Student: The target is an ABM domain-containing protein from Actinomycetes.

Target sequence: MITVLARLTSRPGEHESLLAVLTAYADHVKTERGTVVFQLFTEPESPRTVVAFEVYADQEALDEHSRSQQRVELGRHLEELVESASLSWLEPLAGHGLPITSPR

Starting minibinder: SREERKRKVREIIKRILEKYGVDPEEADIALIFIDRPLPVKIYDLGDNAYVVNLTSGSPEFPNILIQILVKGVTKEKIEKIVEDLVKELQ

Predicted starting complex, target first:
Amino acid sequence: MITVLARLTSRPGEHESLLAVLTAYADHVKTERGTVVFQLFTEPESPRTVVAFEVYADQEALDEHSRSQQRVELGRHLEELVESASLSWLEPLAGHGLPITSPR
Amino acid sequence: SREERKRKVREIIKRILEKYGVDPEEADIALIFIDRPLPVKIYDLGDNAYVVNLTSGSPEFPNILIQILVKGVTKEKIEKIVEDLVKELQ
Repeated sequence: MITVLARLTSRPGEHESLLAVLTAYADHVKTERGTVVFQLFTEPESPRTVVAFEVYADQEALDEHSRSQQRVELGRHLEELVESASLSWLEPLAGHGLPITSPR
Repeated sequence: SREERKRKVREIIKRILEKYGVDPEEADIALIFIDRPLPVKIYDLGDNAYVVNLTSGSPEFPNILIQILVKGVTKEKIEKIVEDLVKELQ
């Protein structure tokens, strides 16, 4: 499994637009069989930041995600909306309770 | 400035595309500042179209994620384009 933790910090004044674009994109991700987890979080102490927790079954799944038309289109939106991004590649160690879901 | 660095990187990408006969106005280029490199990837979309992901890493252009959609190129040509991008930007 391939685990990525992404933090996307919007340009000033673009945080609501970033939320909308990423929320719509997350709806598309539900159709990707090899994407095991794609969970978005807000970060109250950094209000322009959205956190994405992403788990792909393997490299082929990540490659399918990365080349999808929706991801390519997302990249263009992110250039306009995002001031900076932070990415961490993570190795699973231990845990319980995945996937994580938002309350309504 | 960050926006000027993006502009310079975009100019370098367009120059490399032109070197290989690709009209830079036909390519989609997206640039995002990130804190660490991503692997260089070339994704075959079929119909002579490719998506390239790479990250700049030079002292002048540190840590800019680059996504390029290129159409109308062979596999051999996109590989040469990526080789030149890596040489100039990493």

All structures and changes in binding here are predictions, not measurements. Should I prioritize F33Y when choosing which binders to make?

Tutor: No particular reason; predicted binding is about the same. Binder Tyr33 loses phenylalanine's packing against target Ser84 but keeps the backbone hydrogen bond to target Ala85, which needs no particular side chain. The starting design remains the baseline.

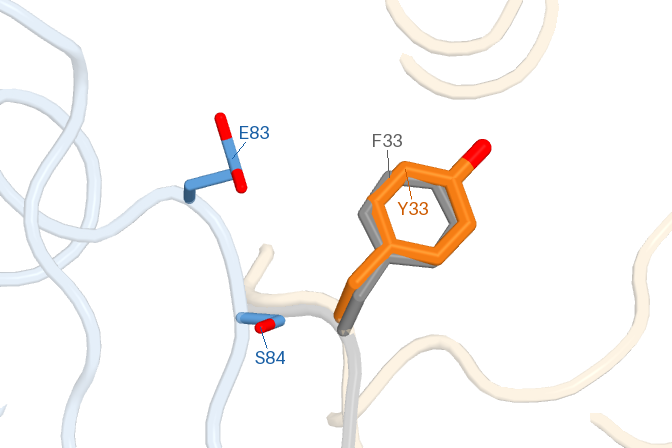
F33Y near target Glu83 and Ser84, with the old side chain gray, the new one orange and target residues blue. In every panel, a dashed line is a polar contact in that particular model; the text counts only contacts that most of the models share.

Student: Would you expect K6I+L38A+K41M+L69F to loosen this binder's hold on the target?

Tutor: Yes, the predicted hold loosens greatly, and no reliable complex emerges. Binder Leu38 lies against target Leu87 and Trp89 in the baseline, and alanine may be too short to replace it, though the blame can't be divided among the substitutions.

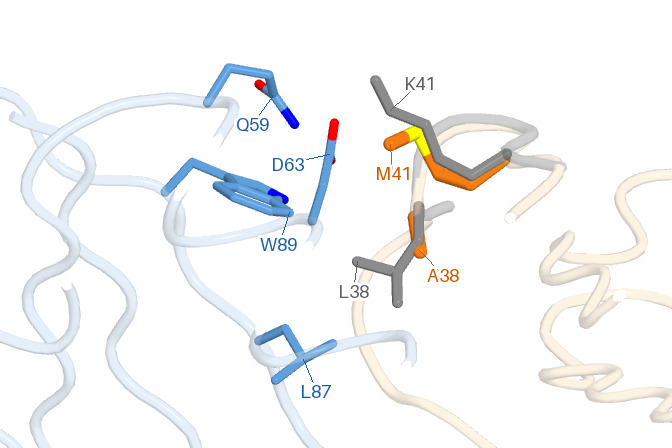
L38A and K41M overlaid on the baseline pose, with target Gln59, Asp63, Leu87 and Trp89.

Student: Tighter or looser binding after N53Y?

Tutor: Much tighter, as predicted. Asn53, on the binder's third strand, has no lasting contact, whereas tyrosine rests against target Ser66 and hydrogen-bonds to its backbone. The long ring probably bridges a gap that asparagine cannot. Binder Tyr43 also gains a hydrogen bond to target Asp63, and binder Val51 meets target Arg67, although binder Asp35 loses its bond to target Ser86. This becomes the baseline.

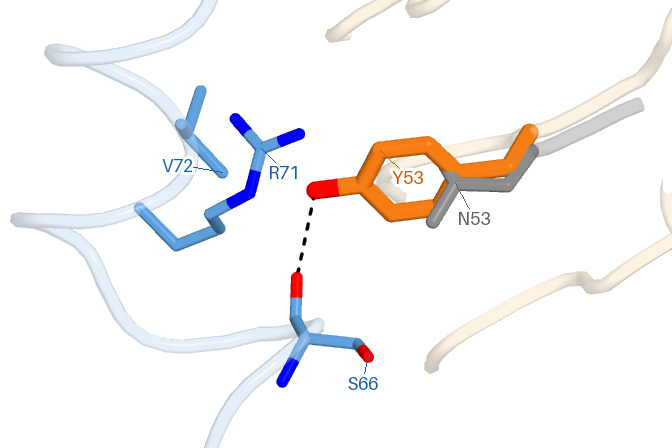
N53Y with target Ser66, Arg71 and Val72.

Student: If the L69K variant were made, would it lose grip on the target?

Tutor: No, its predicted grip stays about the same. On the binder's fourth strand, lysine touches target Val72 as leucine does, presumably through its hydrocarbon stem. It isn't carried forward.

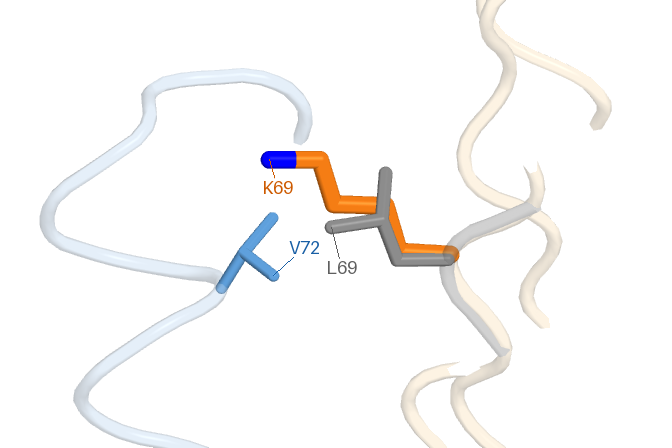
L69K beside target Val72.

Student: Should I prioritize I32N+F33Q+I34A+L69N?

Tutor: No; predicted binding falls sharply, with no dependable placement of the binder. Its Ile32, on the first strand, normally nestles against target Leu78 and Glu79, and its Leu69 against target Val72. Removing so much hydrophobic surface together is a plausible cause.

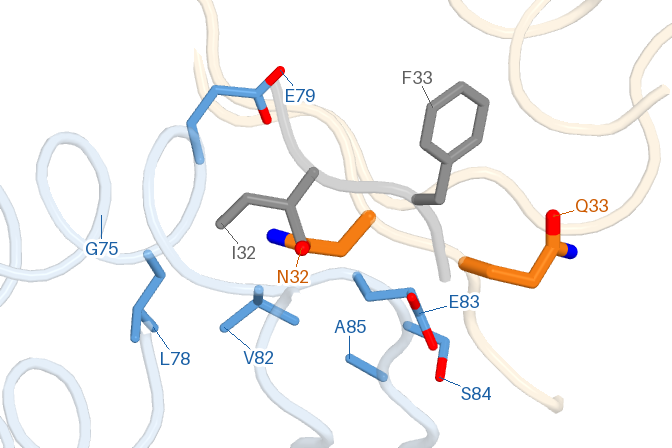
I32N and F33Q with target Leu78, Glu79, Ser84 and Ala85.

Student: Would you expect I32L+L38Y+L45Y+Q67R to loosen the hold?

Tutor: Yes, the modelled hold is far looser. Binder residue 32 shifts from target Leu78 and Glu79 to Val82 and Ala85. Binder residue 38 moves from target Leu87 to Trp89, and residue 45 from target Arg67 to Gln69. The binder's new Arg67 keeps glutamine's contacts with target Val72. The altered shapes may fit less well, but none is tested alone.

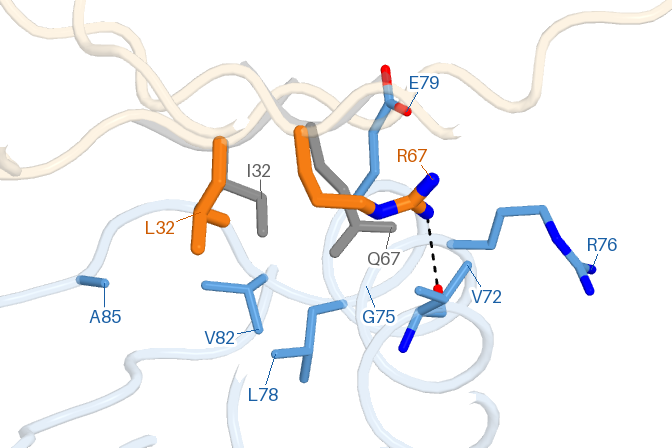
I32L and Q67R with target Val72, Leu78, Glu79, Val82 and Ala85.

Student: Tighter or looser with F33Y on the present baseline?

Tutor: Neither, really, in the prediction. The backbone bond to target Ala85 persists, and binder Ile34 settles closer to that residue. The added hydroxyl finds no partner on the target, and the baseline stands.

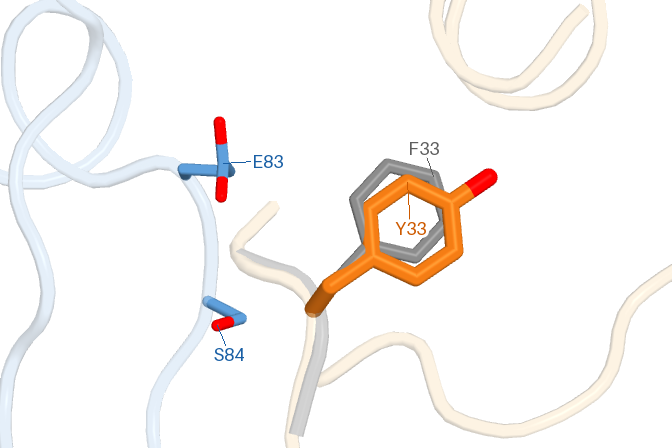
F33Y beside target Glu83 and Ser84.

Student: If I32Q+L38S+V51Q+Y53W were made, would it lose grip?

Tutor: Yes, its predicted grip loosens drastically, and its position on the target becomes uncertain. Polar side chains replace the binder's hydrophobic contacts with target Leu78, Leu87 and Val72, while the tyrosine at target Ser66 changes too. Any of these could contribute.

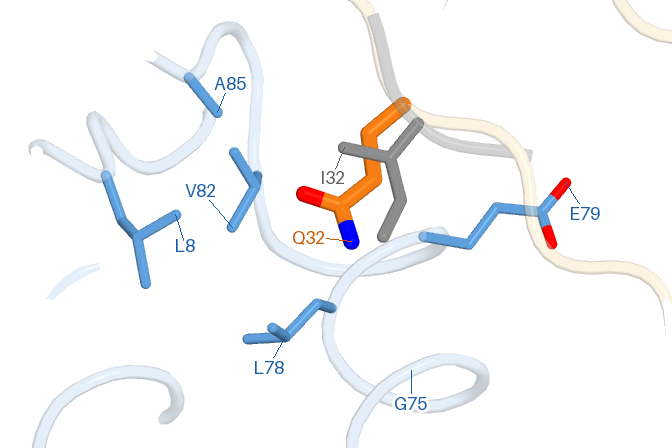
I32Q with target Leu78, Glu79, Val82 and Ala85.

Student: Should I prioritize E3R?

Tutor: No particular reason; computed binding hardly moves. Glu3, in the binder's first helix, gives up its salt bridge with target Arg11, but binder Lys6 also stops sitting near that like charge. The effects may cancel, or both may be minor. The baseline keeps Glu3.

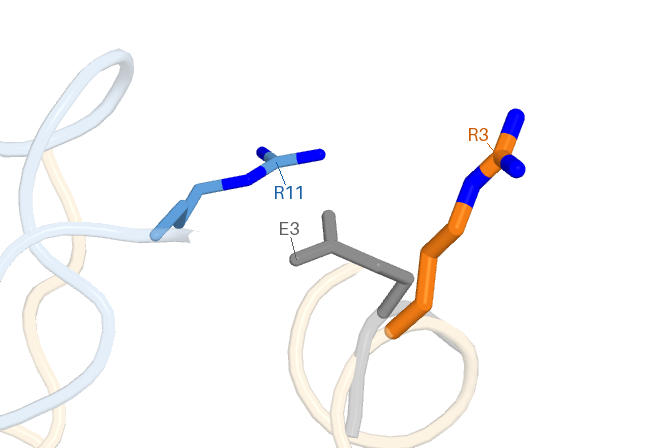
E3R with target Arg11.

Student: Would you expect D28H+A30G+Y43A+L45S to loosen the hold?

Tutor: Yes, greatly, and the prediction offers no trustworthy arrangement. The binder gives up Asp28, which pairs with target Arg76, and Tyr43, whose ring on the second strand spans target Asp63, Ser66 and Arg67. Those losses are likely suspects, though glycine could also destabilize the first strand.

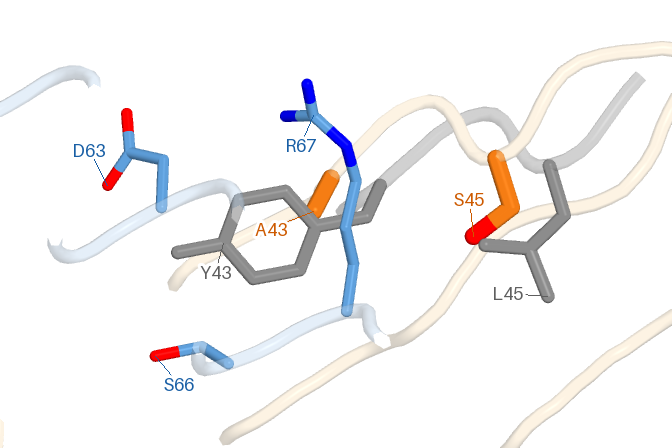
Y43A and L45S with target Asp63, Ser66 and Arg67.

Student: Tighter or looser after R2N+E3R+Y43F+V51N?

Tutor: Far looser, by prediction. The binder's helix loses its links to target Glu83 and Arg11. Binder Phe43 keeps the ring packing but cannot hydrogen-bond to target Asp63, and binder Asn51 retains target Val72 but loses Arg67. Since E3R alone is neutral, the others probably matter more.

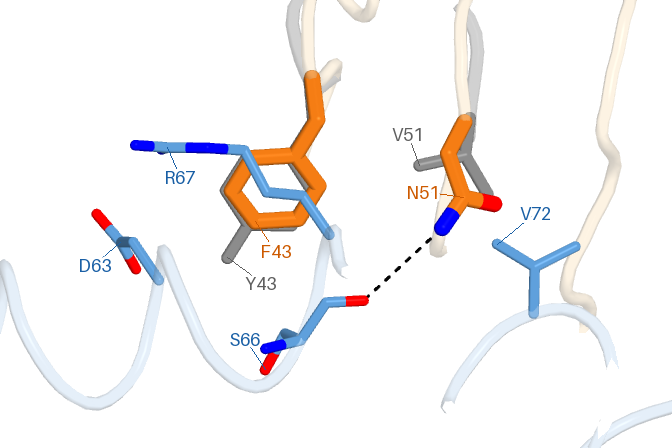
Y43F and V51N with target Asp63, Ser66, Arg67 and Val72.

Student: If V51T were made, would it lose grip?

Tutor: Yes, its predicted grip loosens. Valine on the binder's third strand fits against target Arg67 and Val72, while threonine only grazes Val72. They are similar in shape, so trading a methyl for a hydroxyl suggests this spot needs a nonpolar surface.

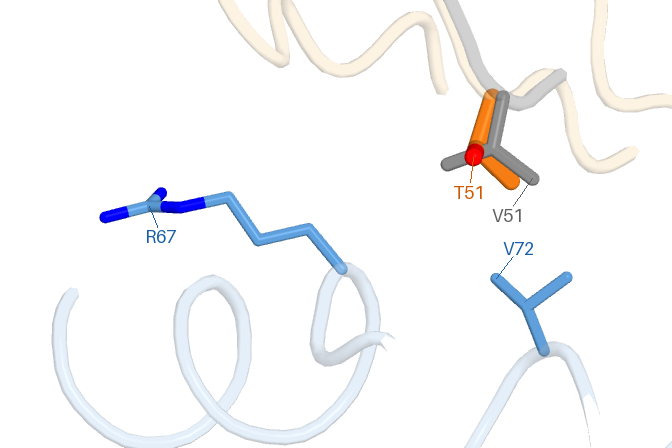
V51T with target Arg67 and Val72.

Student: Should I prioritize I32V+R36K+L38R+L69W?

Tutor: No particular reason; predicted binding is essentially level. Binder Val32 keeps target Leu78 though it loses Glu79, and binder Lys36 preserves the bond to target Leu87's backbone. Binder Arg38 still leans on that leucine, despite nearing the like charge of target Arg71, and binder Trp69 covers target Val72. Keeping these partners may explain the tolerance. The baseline is unchanged.

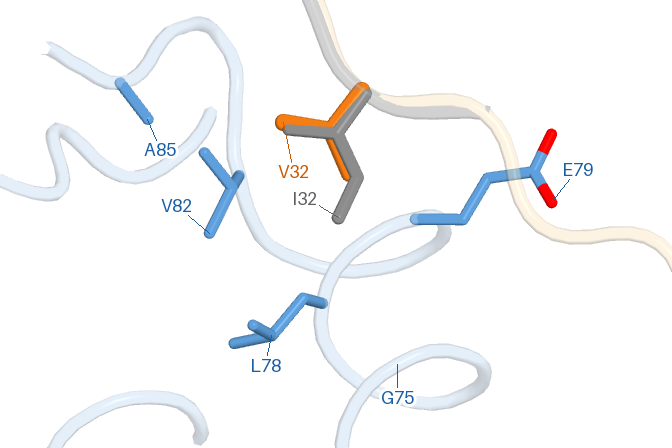
I32V with target Leu78, Glu79, Val82 and Ala85.

Student: Would you expect F33Y+I34V+R36K+V73I to loosen the hold?

Tutor: No, the computed hold is much the same. These conservative substitutions preserve the bonds to target Ala85 and Leu87, and binder Tyr33 adds contact with target Ser84. Binder residue 34 only brushes the target, and residue 73 has no steady contact either way. None is retained.

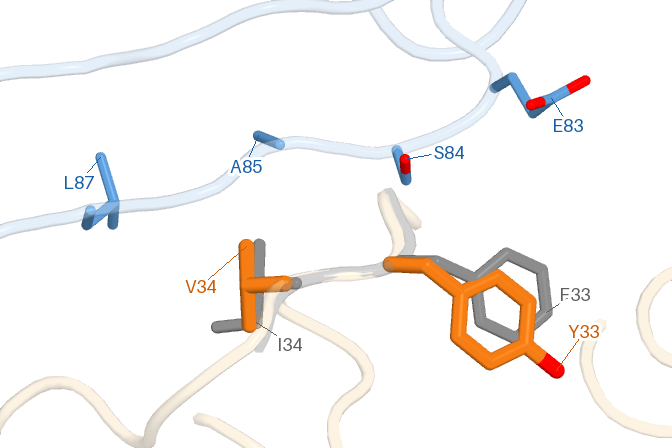
F33Y and I34V with target Glu83, Ser84, Ala85 and Leu87.

Student: Tighter or looser after F33Y+D35E+L45A+L69K?

Tutor: Tighter, in the model, and this becomes the baseline. In the binder's loop, Glu35 keeps aspartate's contacts with target Ala85 and Ser86 but drops its bond to Leu87, while binder Arg36 gains one to target Ser88. Binder Lys69 now hydrogen-bonds to target Gln69, and binder Ala45 lets go of target Arg67. Binder Asp28 and Ala30 also close in on target Val72 and Gly75, respectively. F33Y and L69K are each neutral alone, so the gain may come from the other substitutions or the combination.

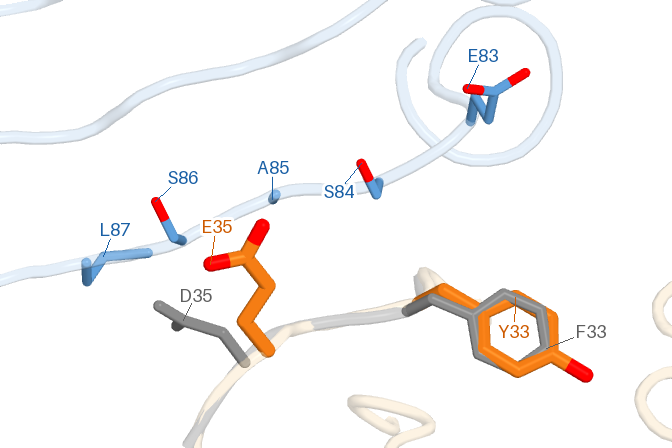
D35E and F33Y with target Ser84, Ala85, Ser86 and Leu87.

Student: If E35Y+R36L+L38F+Y53W were made, would it lose grip?

Tutor: Yes, its predicted grip is far weaker. Binder Leu36 loses arginine's hydrogen bonds to target Leu87 and Ser88, and binder Phe38 moves from target Leu87 to Trp89. Binder Tyr35 and Trp53 keep their predecessors' contacts, so the loosened loop is a reasonable, unproven explanation.

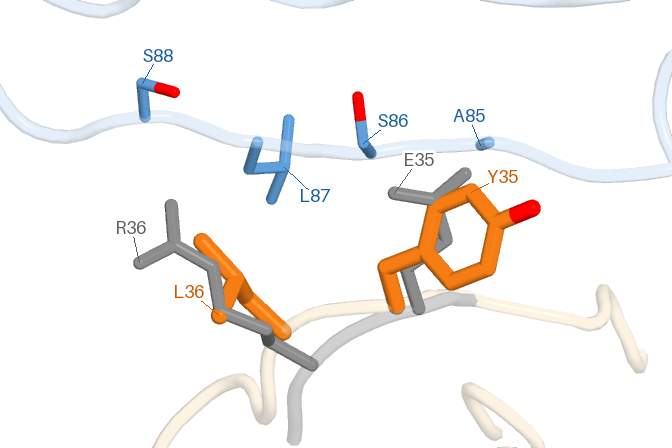
E35Y and R36L with target Ala85, Ser86, Leu87 and Ser88.

Student: Should I prioritize R10K?

Tutor: No particular reason; expected binding is about equal. Either side chain reaches from the binder's helix to form a salt bridge with target Glu79, so either positive charge seems to serve. Arg10 stays.

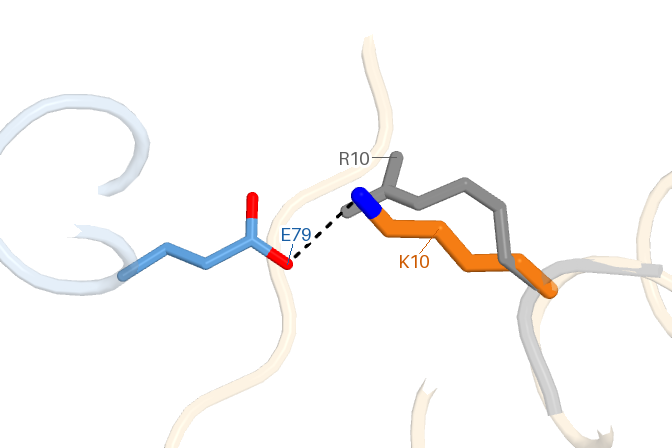
R10K with target Glu79.

Student: Would you expect A30T to loosen the hold?

Tutor: Yes, the predicted hold loosens. Like alanine, binder Thr30 sits against target Gly75, and it even adds a hydrogen bond to target Arg76's backbone. But binder Gln67 loses its packing on target Val72. The larger side chain may prop the surfaces apart.

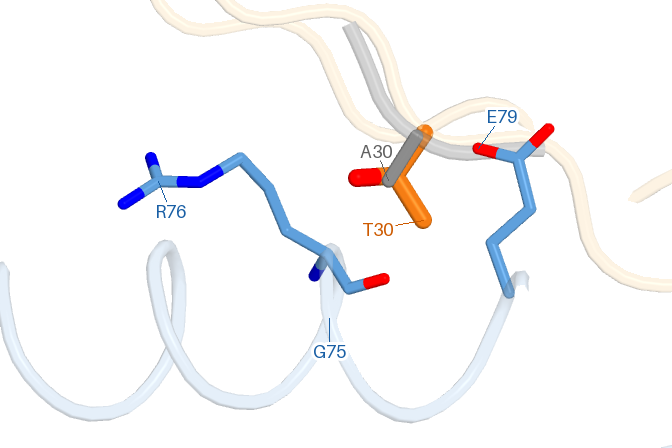
A30T with target Gly75, Arg76 and Glu79.

Student: Tighter or looser after L31N+Y33L+I34L+K69L?

Tutor: Much looser, as computed. The backbone bonds of binder residues 31 and 33 survive, and binder Leu34 gains packing on target Ala85 and Ser86. However, binder Leu69 cannot bond to target Gln69, binder Arg2 and Arg36 lose their bonds to target Glu83 and Leu87, and binder Ile32 slips from target Glu79 toward Val82. The strand may sit differently, but no single cause is isolated.

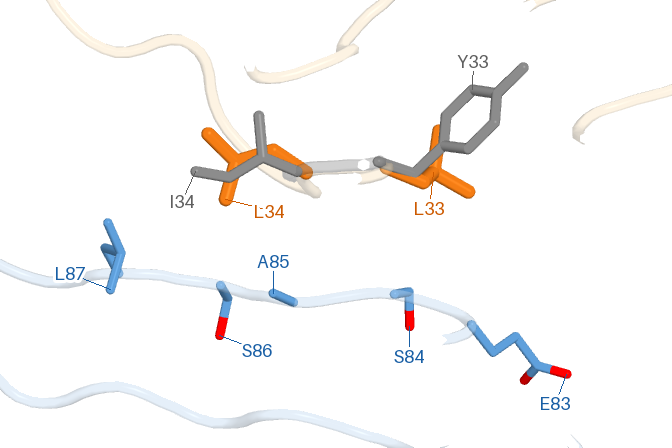
Y33L and I34L with target Glu83, Ser84, Ala85, Ser86 and Leu87.

Student: Which design comes out best overall?

Tutor: The one carrying F33Y+D35E+L45A+N53Y+L69K, which is predicted to bind far better than the start, with a confidently modelled interface.

Its sequence is: SREERKRKVREIIKRILEKYGVDPEEADIALIYIERPLPVKIYDAGDNAYVVYLTSGSPEFPNILIQIKVKGVTKEKIEKIVEDLVKELQ

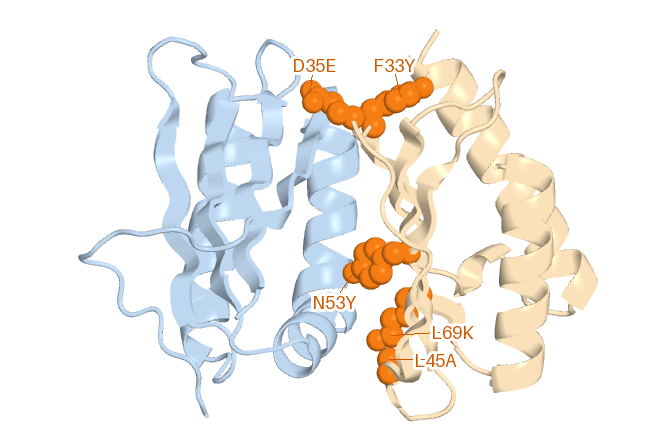
The final complex, with the target pale blue, the binder pale orange and side chains that differ from the start as orange spheres.

Student: What does this target want from a binder?

Tutor: The predictions favor a binder whose strands cover the target's helical surface while one edge hydrogen-bonds along the target strand at Ala85. The clearest single substitutions point to tyrosine at binder position 53 against target Ser66, nonpolar valine at 51 against target Arg67 and Val72, and small alanine at 30 against target Gly75.

Less directly, since they change only in groups, the predictions favor isoleucine or valine at binder position 32 for target Leu78, tyrosine at 43 for target Asp63, and aspartate at 28 for target Arg76. In the binder's loop, arginine or lysine suits 36, and leucine or arginine suits 38, both meeting target Leu87. Positive charge at binder position 10 complements target Glu79, while positions 3 and 69 tolerate quite different side chains. Glu35 and Ala45 belong to the best binder, but their separate contributions are unknown.

Avoid polar replacements at the central hydrophobic contacts and extra bulk facing target Gly75, and don't assume that an added hydrogen bond means tighter predicted binding.